Target, the LPS export ABC transporter periplasmic protein LptC from unclassified Gammaproteobacteria: MKRKSLLIILLLSITASFTWYMSKKSMFNEASPVTNISNGGFSLYKTKIHITDKNGQLIYSILAEKAYQDPAKKLLELDNISIDYMKENQDSWNLKADSGEISEDKINILLKGNVILNNEIADRYPNLISTDELNLKTEVSLISSEHLVKIFFRYGNLETIGIEMDLDGEILNLKSSIYGKFNY

Starting design, a 69-residue minibinder: EEIDLDDLSNAEALKLFVDSFFGDDDEPGYYDIVETDDKVTLEYRPLDEDGVPKNNYIFVEAEKAKLVV

Backbone model:
């Protein structure tokens, strides 16, 4: 059985290479009128994007109902975005919003509208964070907002105008107008 | 000269998207594209200096990919 797993991996690699070869025969002829494409964009429907670290371990899984790019804007716009953040020994975070924008440099994801962050294992961290707009810096897994942020713990809640938080739990900065209510 | 942009397959459209958004025109990469009855997937890996695909990757899946004019 373990040997069959290696064979399956090898077969997938061979199939991928063969698929690539067949796709290469239909490869885009760059001699096509390039000016006709300069006004176009791309739409993807029911999209999933996975991003890994340098070792090939999954860090982000991004889902959207639609993703589209207007080349003039140099942004990827996503409708009904959901982001799963994953790390080996870290509690998982899920980030949801009405829309998202991935910047040209791919290091910033701007979440807009009914932004909600959930922590699936909430022993020591906030269970839920809610705001109108949130930026995710993907390379350092840092979220930030200048908006009103509501933060929910098992034993209480906080409000702040502005937050900076590391998804790995090493940094939490509440910027201003902090108000808390706790239940014992 | 009847080039119909709507004639692009889902795989062709997805590759153009990935090249446009995630790739650079001058940077080589490894692409693995699979199309099934209900979706298209693409795995992109940058190459190292020896032309070998690196371990880090970007994976994109869509039910439909389309060039919009």
């Amino acid at each position: 059985m373990k040997r069959k797993s290696l064979l399956i991996i090898l077969l997938l690699s061979i199939t991928a290479s063969f698929t690539w070869y067949m796709s290469k025969k239909s490869m885009f002829n760059e001699a096509s009128p390039v000016t006709n494409i300069s006004n176009g964009g791309f739409s993807l429907y029911k999209t999933k994007i996975h991003i890994t670290d340098k070792n090939g371990q999954l860090i982000y899984s991004i889902l959207a109902e639609k993703a589209y790019q207007d080349p003039a804007k140099k942004l990827l716009e996503l409708d009904n975005i959901s982001i799963d953040y994953m790390k080996e020994n870290q509690d998982s975070w899920n980030l949801k919003a009405d829309s998202g924008e991935i910047s040209e440099d791919k290091i910033n994801i701007l979440l807009k509208g009914n932004v909600i962050l959930n922590n699936e294992i909430a022993d020591r961290y906030p269970n839920l964070i809610s705001t109108d707009e949130l930026n995710l810096k993907t390379e350092v897994s840092l979220i930030s907002s200048e908006h009103l942020v509501k933060i929910f713990f098992r034993y209480g809640n906080l409000e702040t105008i502005g937050i900076e938080m590391d998804l790995d739990g090493e940094i939490l900065n509440l910027k201003s107008s902090i108000y808390g209510k706790f239940n014992y | 000269e009847e080039i119909d942009l709507d004639d692009l397959s889902n795989a062709e459209a997805l590759k153009l998207f990935v090249d446009s958004f995630f790739g650079d025109d001058d940077e080589p990469g490894y692409y693995d594209i699979v199309e099934t009855d209900d979706k298209v997937t693409l795995e992109y890996r940058p190459l190292d200096e020896d032309g070998v695909p690196k371990n880090n990757y970007i994976f994109v899946e869509a039910e439909k990919a389309k060039l919009v004019v």

The site lay along the target strand running from G41 to T52. The binder's third strand paired with it through backbone hydrogen bonds, while the binder's first helix covered an adjoining, largely hydrophobic patch that included target F42, L44, L76 and I102. None of these binders was made or assayed, and every structure and effect on binding described here was computed.

The first step was N55K, at a binder loop residue that touched the target's own N55. It was expected to leave affinity about unchanged, and was not kept. The binder moved, but the lysine reached the same target residue, suggesting that this contact had no special need for an amide.

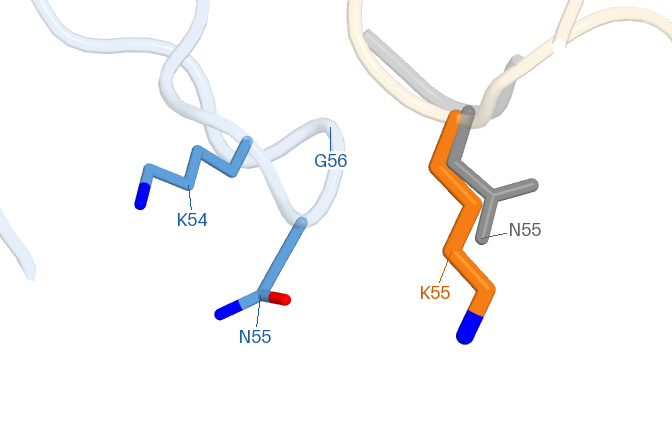
Binder N55K near target K54, N55 and G56, with the old side chain gray, the new one orange and target residues blue. Throughout, dashed lines are the polar contacts of just the one model drawn; the text follows the consensus of the predictions, so the two can differ.

Y57T changed a third-strand tyrosine that hydrogen-bonded to target T52 through the backbone and lay against T52 and G56. This was predicted to destabilize the complex greatly. Threonine kept the hydrogen bonds but lost the packing, and new contacts from binder N55 and V68 in the altered pose did not compensate. Although threonine suits strands, it was probably too short to cover the surface under the ring.

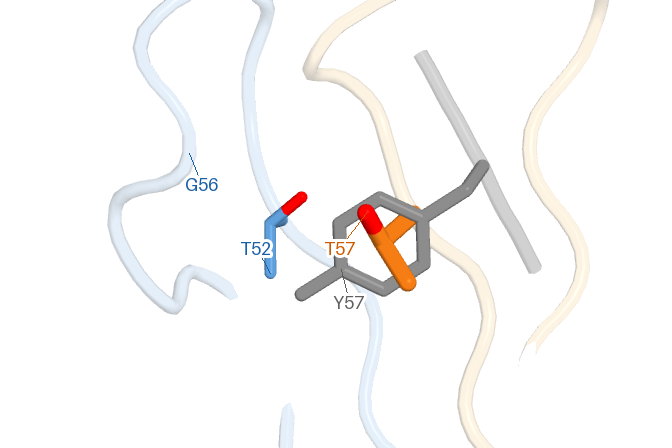
Y57T with target T52 and G56.

In the binder's helix, A13S replaced an alanine that only grazed target F42. The serine was expected to reduce affinity. It made fuller contact with F42, but the binder shifted: its F21 left target Q69 and L76, and its F22 left target K106. Serine favors helices less than alanine does, and may have disturbed the seating of these rings.

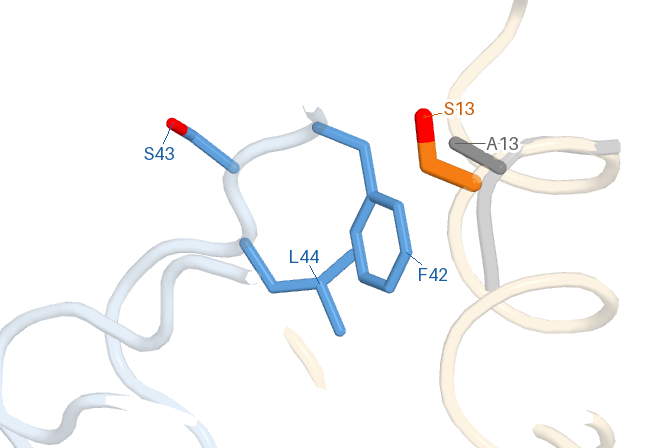
A13S with target F42, S43 and L44.

The neighboring change, L14D, removed a leucine that rested on target L44. A large destabilization of the complex was predicted, and no reliable binding arrangement emerged. A carboxylate is costly to bury beside a hydrocarbon side chain, and aspartate may also have weakened the helix.

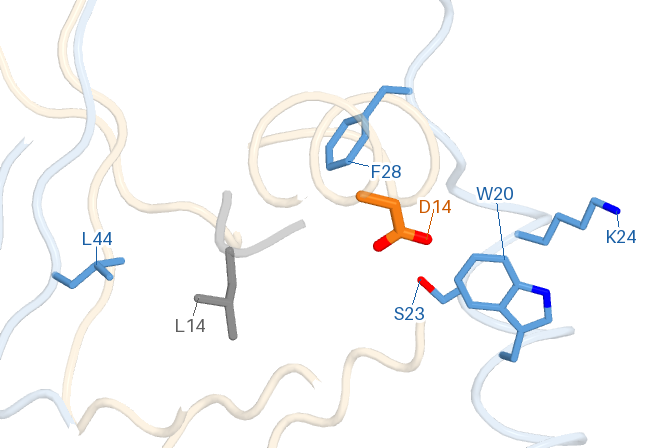
L14D with target W20, S23, K24, F28 and L44.

I33V shortened a residue in the binder's first strand that had only a faint contact with target S23. It was expected to enhance affinity, and the variant became the working design. Valine made no persistent contact with the target, so the interface did not explain the gain. An effect on the binder's own packing was one possibility.

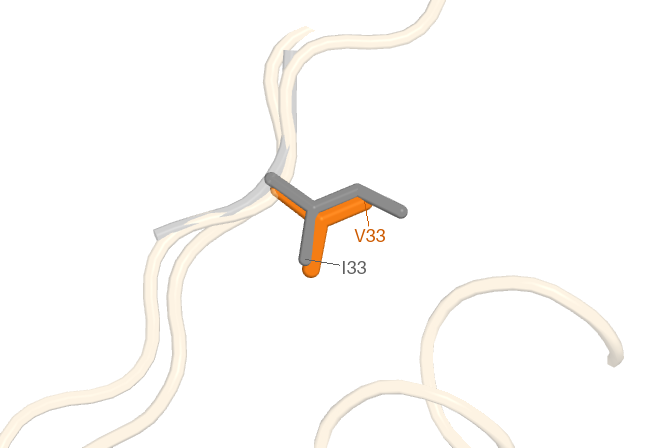
Close-up of I33V, with no target residue near enough to be drawn.

The next step was L16M+E49K. Binder L16 leaned on target F42, while the loop residue E49 had no regular partner on the target. Predicted affinity stayed about level, and the pair was set aside. Despite some movement of the binder, methionine still met F42 and the lysine stayed clear. A flexible hydrophobic chain seemed an adequate substitute for leucine here.

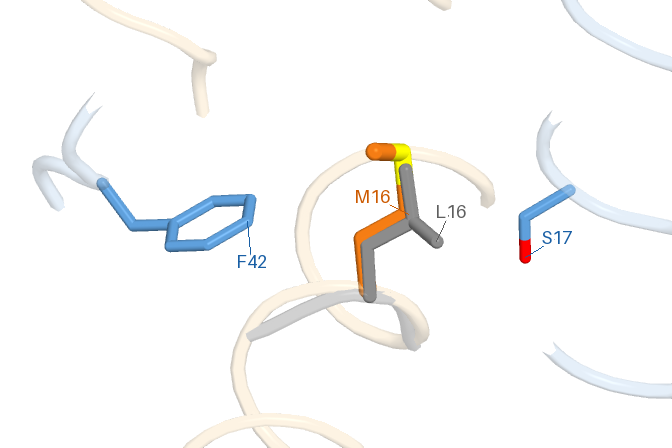
L16M with target S17 and F42.

F22D+E63G altered both the helix and the pairing strand. Binder F22 lay against target K106, and E63 touched target K46 while forming a backbone hydrogen bond with Y45. Together the changes were predicted to destabilize the complex severely, leaving no dependable pose. Aspartate lacked a ring to cover the lysine's hydrocarbon stem, and glycine tends to loosen strands. Either or both could have been responsible.

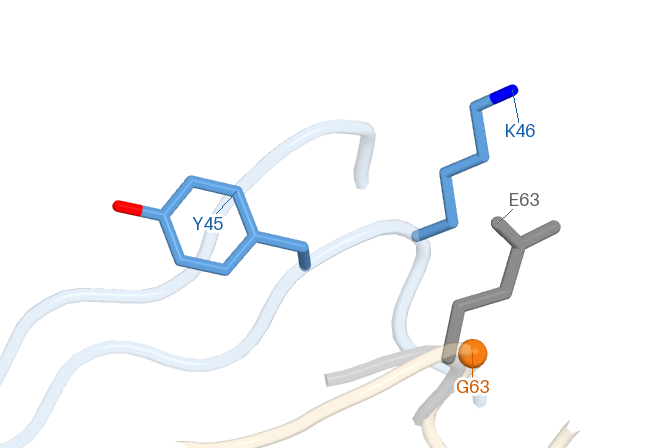
E63G with target Y45 and K46.

D26W put a tryptophan in place of a binder loop aspartate that made no lasting target contact. Affinity was expected to fall sharply. The tryptophan found no stable partner either, although the binder moved and its A62 settled against target L44. These contacts did not account for the loss, which may have arisen in the loop's own conformation.

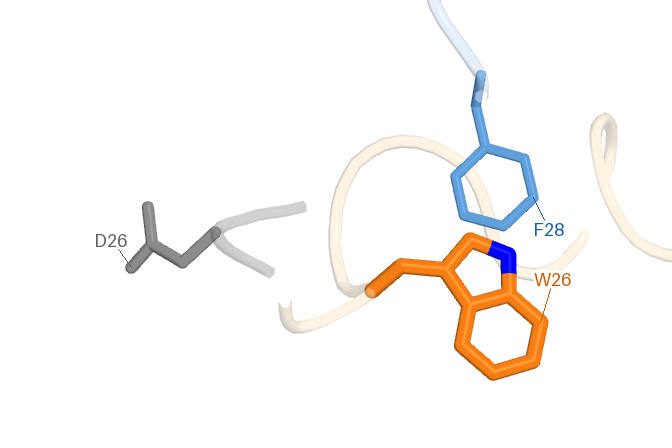
D26W with target F28.

Y57F+K66M involved two residues of the pairing strand. Binder Y57 touched and hydrogen-bonded to target T52, and K66 shared a backbone hydrogen bond with target S43. The pair was expected to reduce affinity. All those interactions survived, methionine added contact with target Y45, and binder S20 gained a hydrogen bond to target Q69. The cause was therefore unclear, and could not be assigned to either the missing hydroxyl or the missing charge.

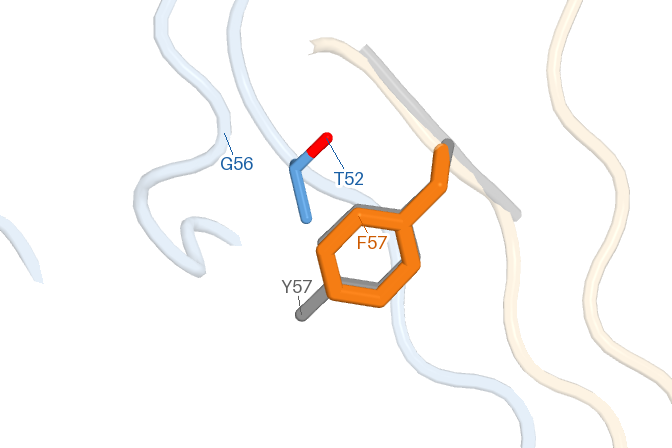
Y57F with target T52 and G56.

V60F enlarged the binder side chain that sat against target I49. The change was predicted to destabilize the complex. Phenylalanine still touched I49, and polar links appeared from binder S20 to target Q69 and from binder D24 to target K74, but binder F21 lost target I102. The ring may have crowded the hydrophobic interior that the strand shared with the helix.

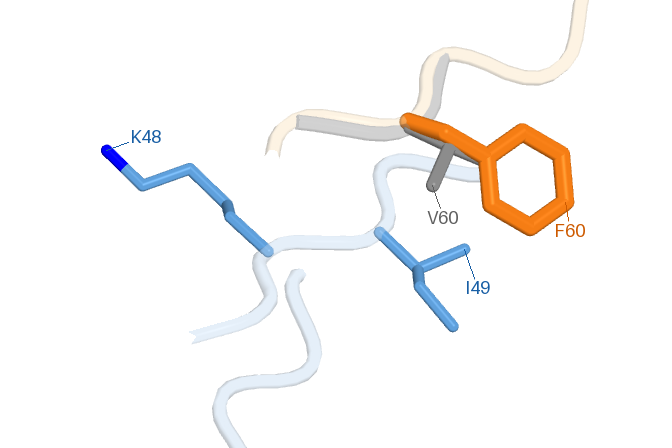
V60F with target K48 and I49.

Two binder loop residues changed in E27Q+N56Y. E27 had no consistent target contact, whereas N56 lay against target K54. A large reduction in affinity was expected. Glutamine stayed off the target, tyrosine met T52 instead of K54, and the contact between the two chains' N55 residues disappeared. Rearrangement at this end of the strand was a plausible cause, though E27Q was not examined separately.

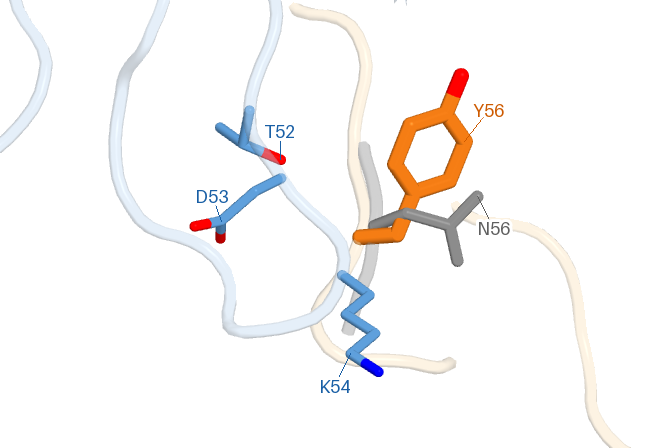
N56Y with target T52, D53 and K54.

F22L exchanged the binder ring lying against target K106 for an aliphatic side chain. This was predicted to destabilize the complex strongly. Leucine hardly reached K106, and as the binder moved, its F21 lost target Q69 and its N55 lost target N55, while A62 gained target L44. Hydrophobicity alone appeared insufficient; the length and flat face of phenylalanine probably mattered.

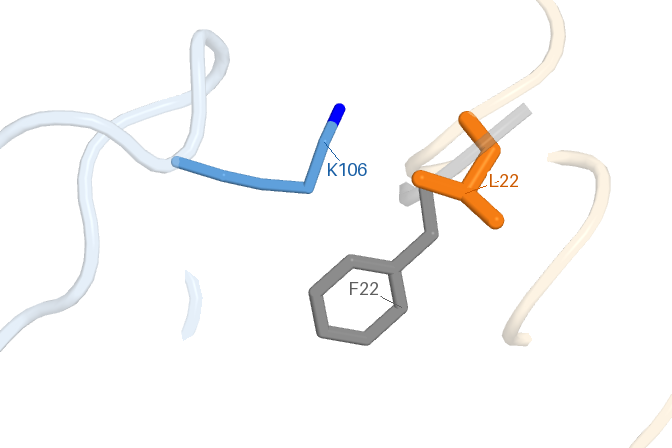
F22L with target K106.

F59L+A62V returned to the pairing strand. Binder F59 touched target H50 and bonded to its backbone, while A62 only skimmed target L44 through T47. The combination was predicted to stabilize the complex, and it was carried forward into the working design alongside I33V. Leucine preserved both interactions with H50, and valine fitted against L44 and T47, although binder L14 left L44 as the pose adjusted. Valine favors strands and may have filled space that alanine left empty, but neither change was isolated.

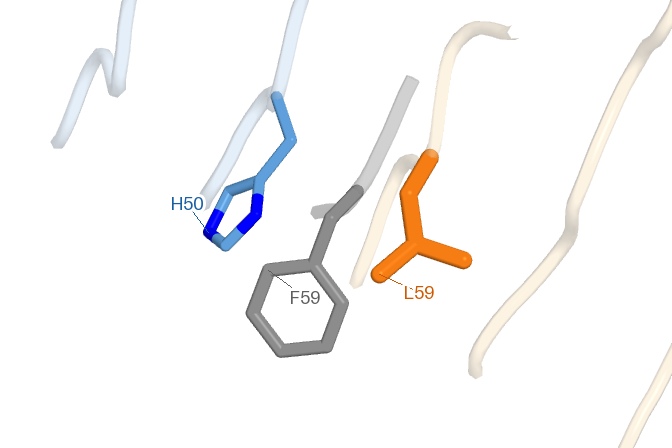
F59L with target H50.

In E12F+L67A, the binder's helical E12 had no sustained target contact, and L67 rested on target F42. The pair was expected to reduce affinity substantially. Neither new side chain held on to the target. Binder F17 also lost F42, V62 lost target T47, and the backbone bond from binder E63 slipped from target Y45 to K46. A new bond from binder S20 to target Q69 did not offset this. Uncovering F42 was the likelier cause, though E12F may have contributed.

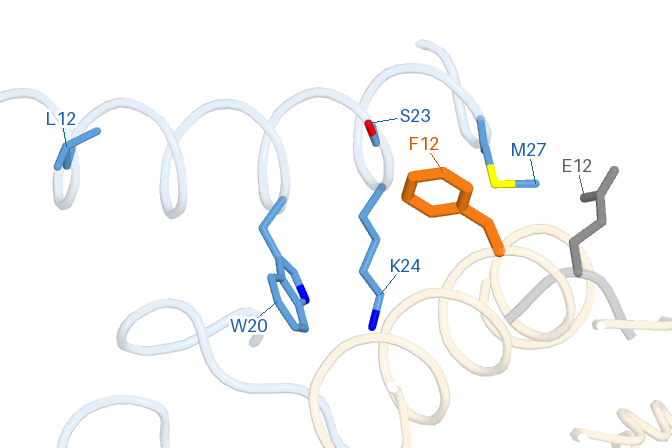
E12F with target L12, W20, S23, K24 and M27.

L16V placed a shorter side chain at another binder position touching target F42. The model predicted that it would destabilize the complex. In the shifted pose, valine still met F42 and also reached target P33. Because methionine had been tolerated here in a paired change, the likely problem was valine's shorter reach or its branching next to the backbone, which suits helices poorly.

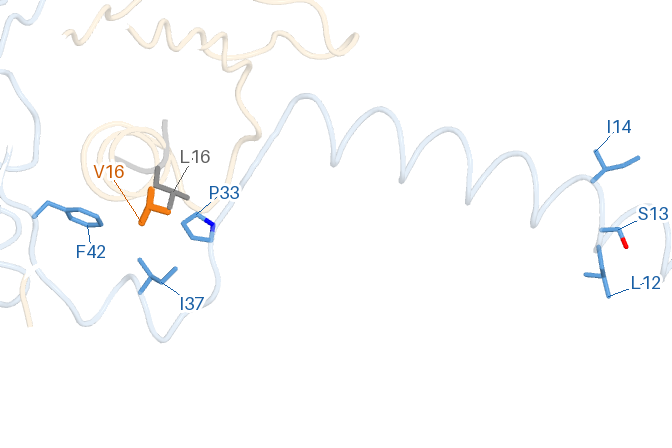
L16V with nearby target residues, including P33, I37 and F42.

D25R+V60Q combined a charge reversal at a binder loop position free of steady target contacts with a change to the valine against target I49. It was expected to reduce affinity greatly. Arginine brushed target E104 and D105, and glutamine remained against I49. Binder E2 and I58 found new partners, but F17 lost target Q69 and L76, and F21 lost target I102. That last loss had also followed V60F, suggesting that position 60 needed a compact nonpolar residue, although D25R may have shared responsibility.

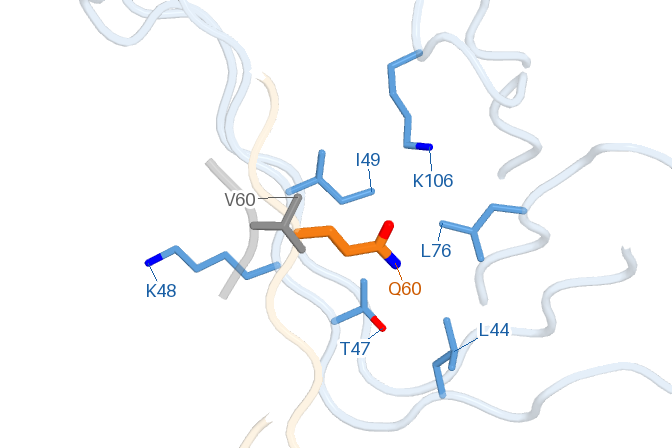
V60Q with nearby target residues, including L44, T47, I49 and L76.

F22Y+V68T introduced two hydroxyl groups. Binder F22 lay against target K106, and V68 touched target S43 while bonding to the backbone of G41. The step was predicted to destabilize the complex. The binder moved; tyrosine retained K106, and threonine kept the backbone bond but lost the contact with S43. Added polarity at either position could have carried the cost.

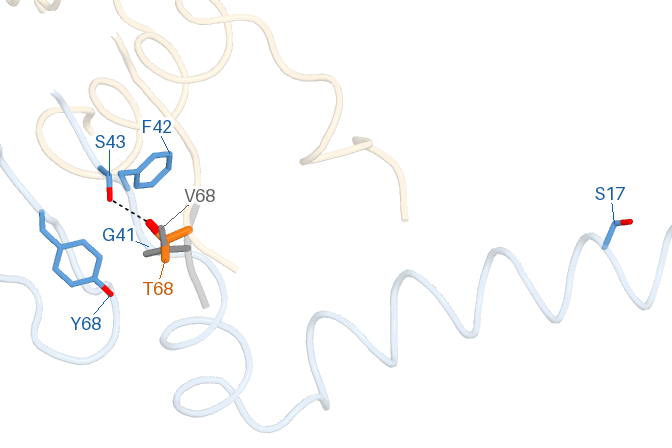
V68T with nearby target residues, including G41, F42 and S43.

K15L+L67Y changed a binder helix lysine with no regular target contact and the strand leucine resting on target F42. The pair was expected to enhance affinity and became the working design. Leucine 15 stayed off the target, while tyrosine, in an adjusted pose, spread across target G40, G41 and F42. Glycines leave the backbone exposed, which suits a flat ring, and the broader coverage fitted the earlier loss in the L67A variant. K15L might also have helped by supporting the helix.

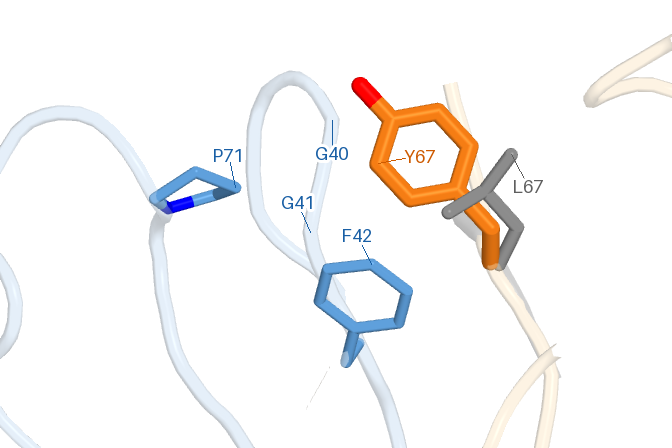
L67Y with target G40, G41, F42 and P71.

The best design overall carried K15L+I33V+F59L+A62V+L67Y. It had a confidently modelled interface and was predicted to form a far more stable complex than the starting design.

Its sequence: EEIDLDDLSNAEALLLFVDSFFGDDDEPGYYDVVETDDKVTLEYRPLDEDGVPKNNYILVEVEKAKYVV

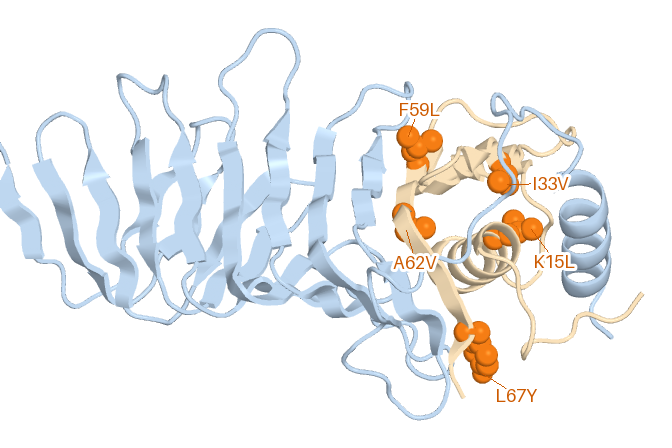
The final complex, with the target pale blue, the binder pale orange and side chains that differ from the start shown as orange spheres.

The predictions favored a binder strand, residues 57 to 68, paired with the backbone of target G41 to T52. Along it, the preferred side chains were tyrosine at 57 over target T52 and G56, compact valines at 60 and 62 against target I49, L44 and T47, and tyrosine at 67 across target G40 to F42. Leucine sufficed at 59 beside target H50. The choices at 59, 62 and 67 rested on paired changes.

On the binder's helix, the models favored leucine or methionine at 16 against target F42, and phenylalanine at 22 against target K106. Binder F17 and F21 were never varied, but they covered the hydrophobic patch, F17 at target F42, L44 and L76 and F21 at L76 and I102, and several poorer variants loosened their hold.

The predictions argued against charge at binder 14, serine at 13, valine at 16, smaller side chains at 22, 57 or 67, and bulky or polar ones at 60. Loop positions away from the target were not necessarily free to change, as D26W showed, and extra polar contacts did not rescue variants that disturbed the hydrophobic packing.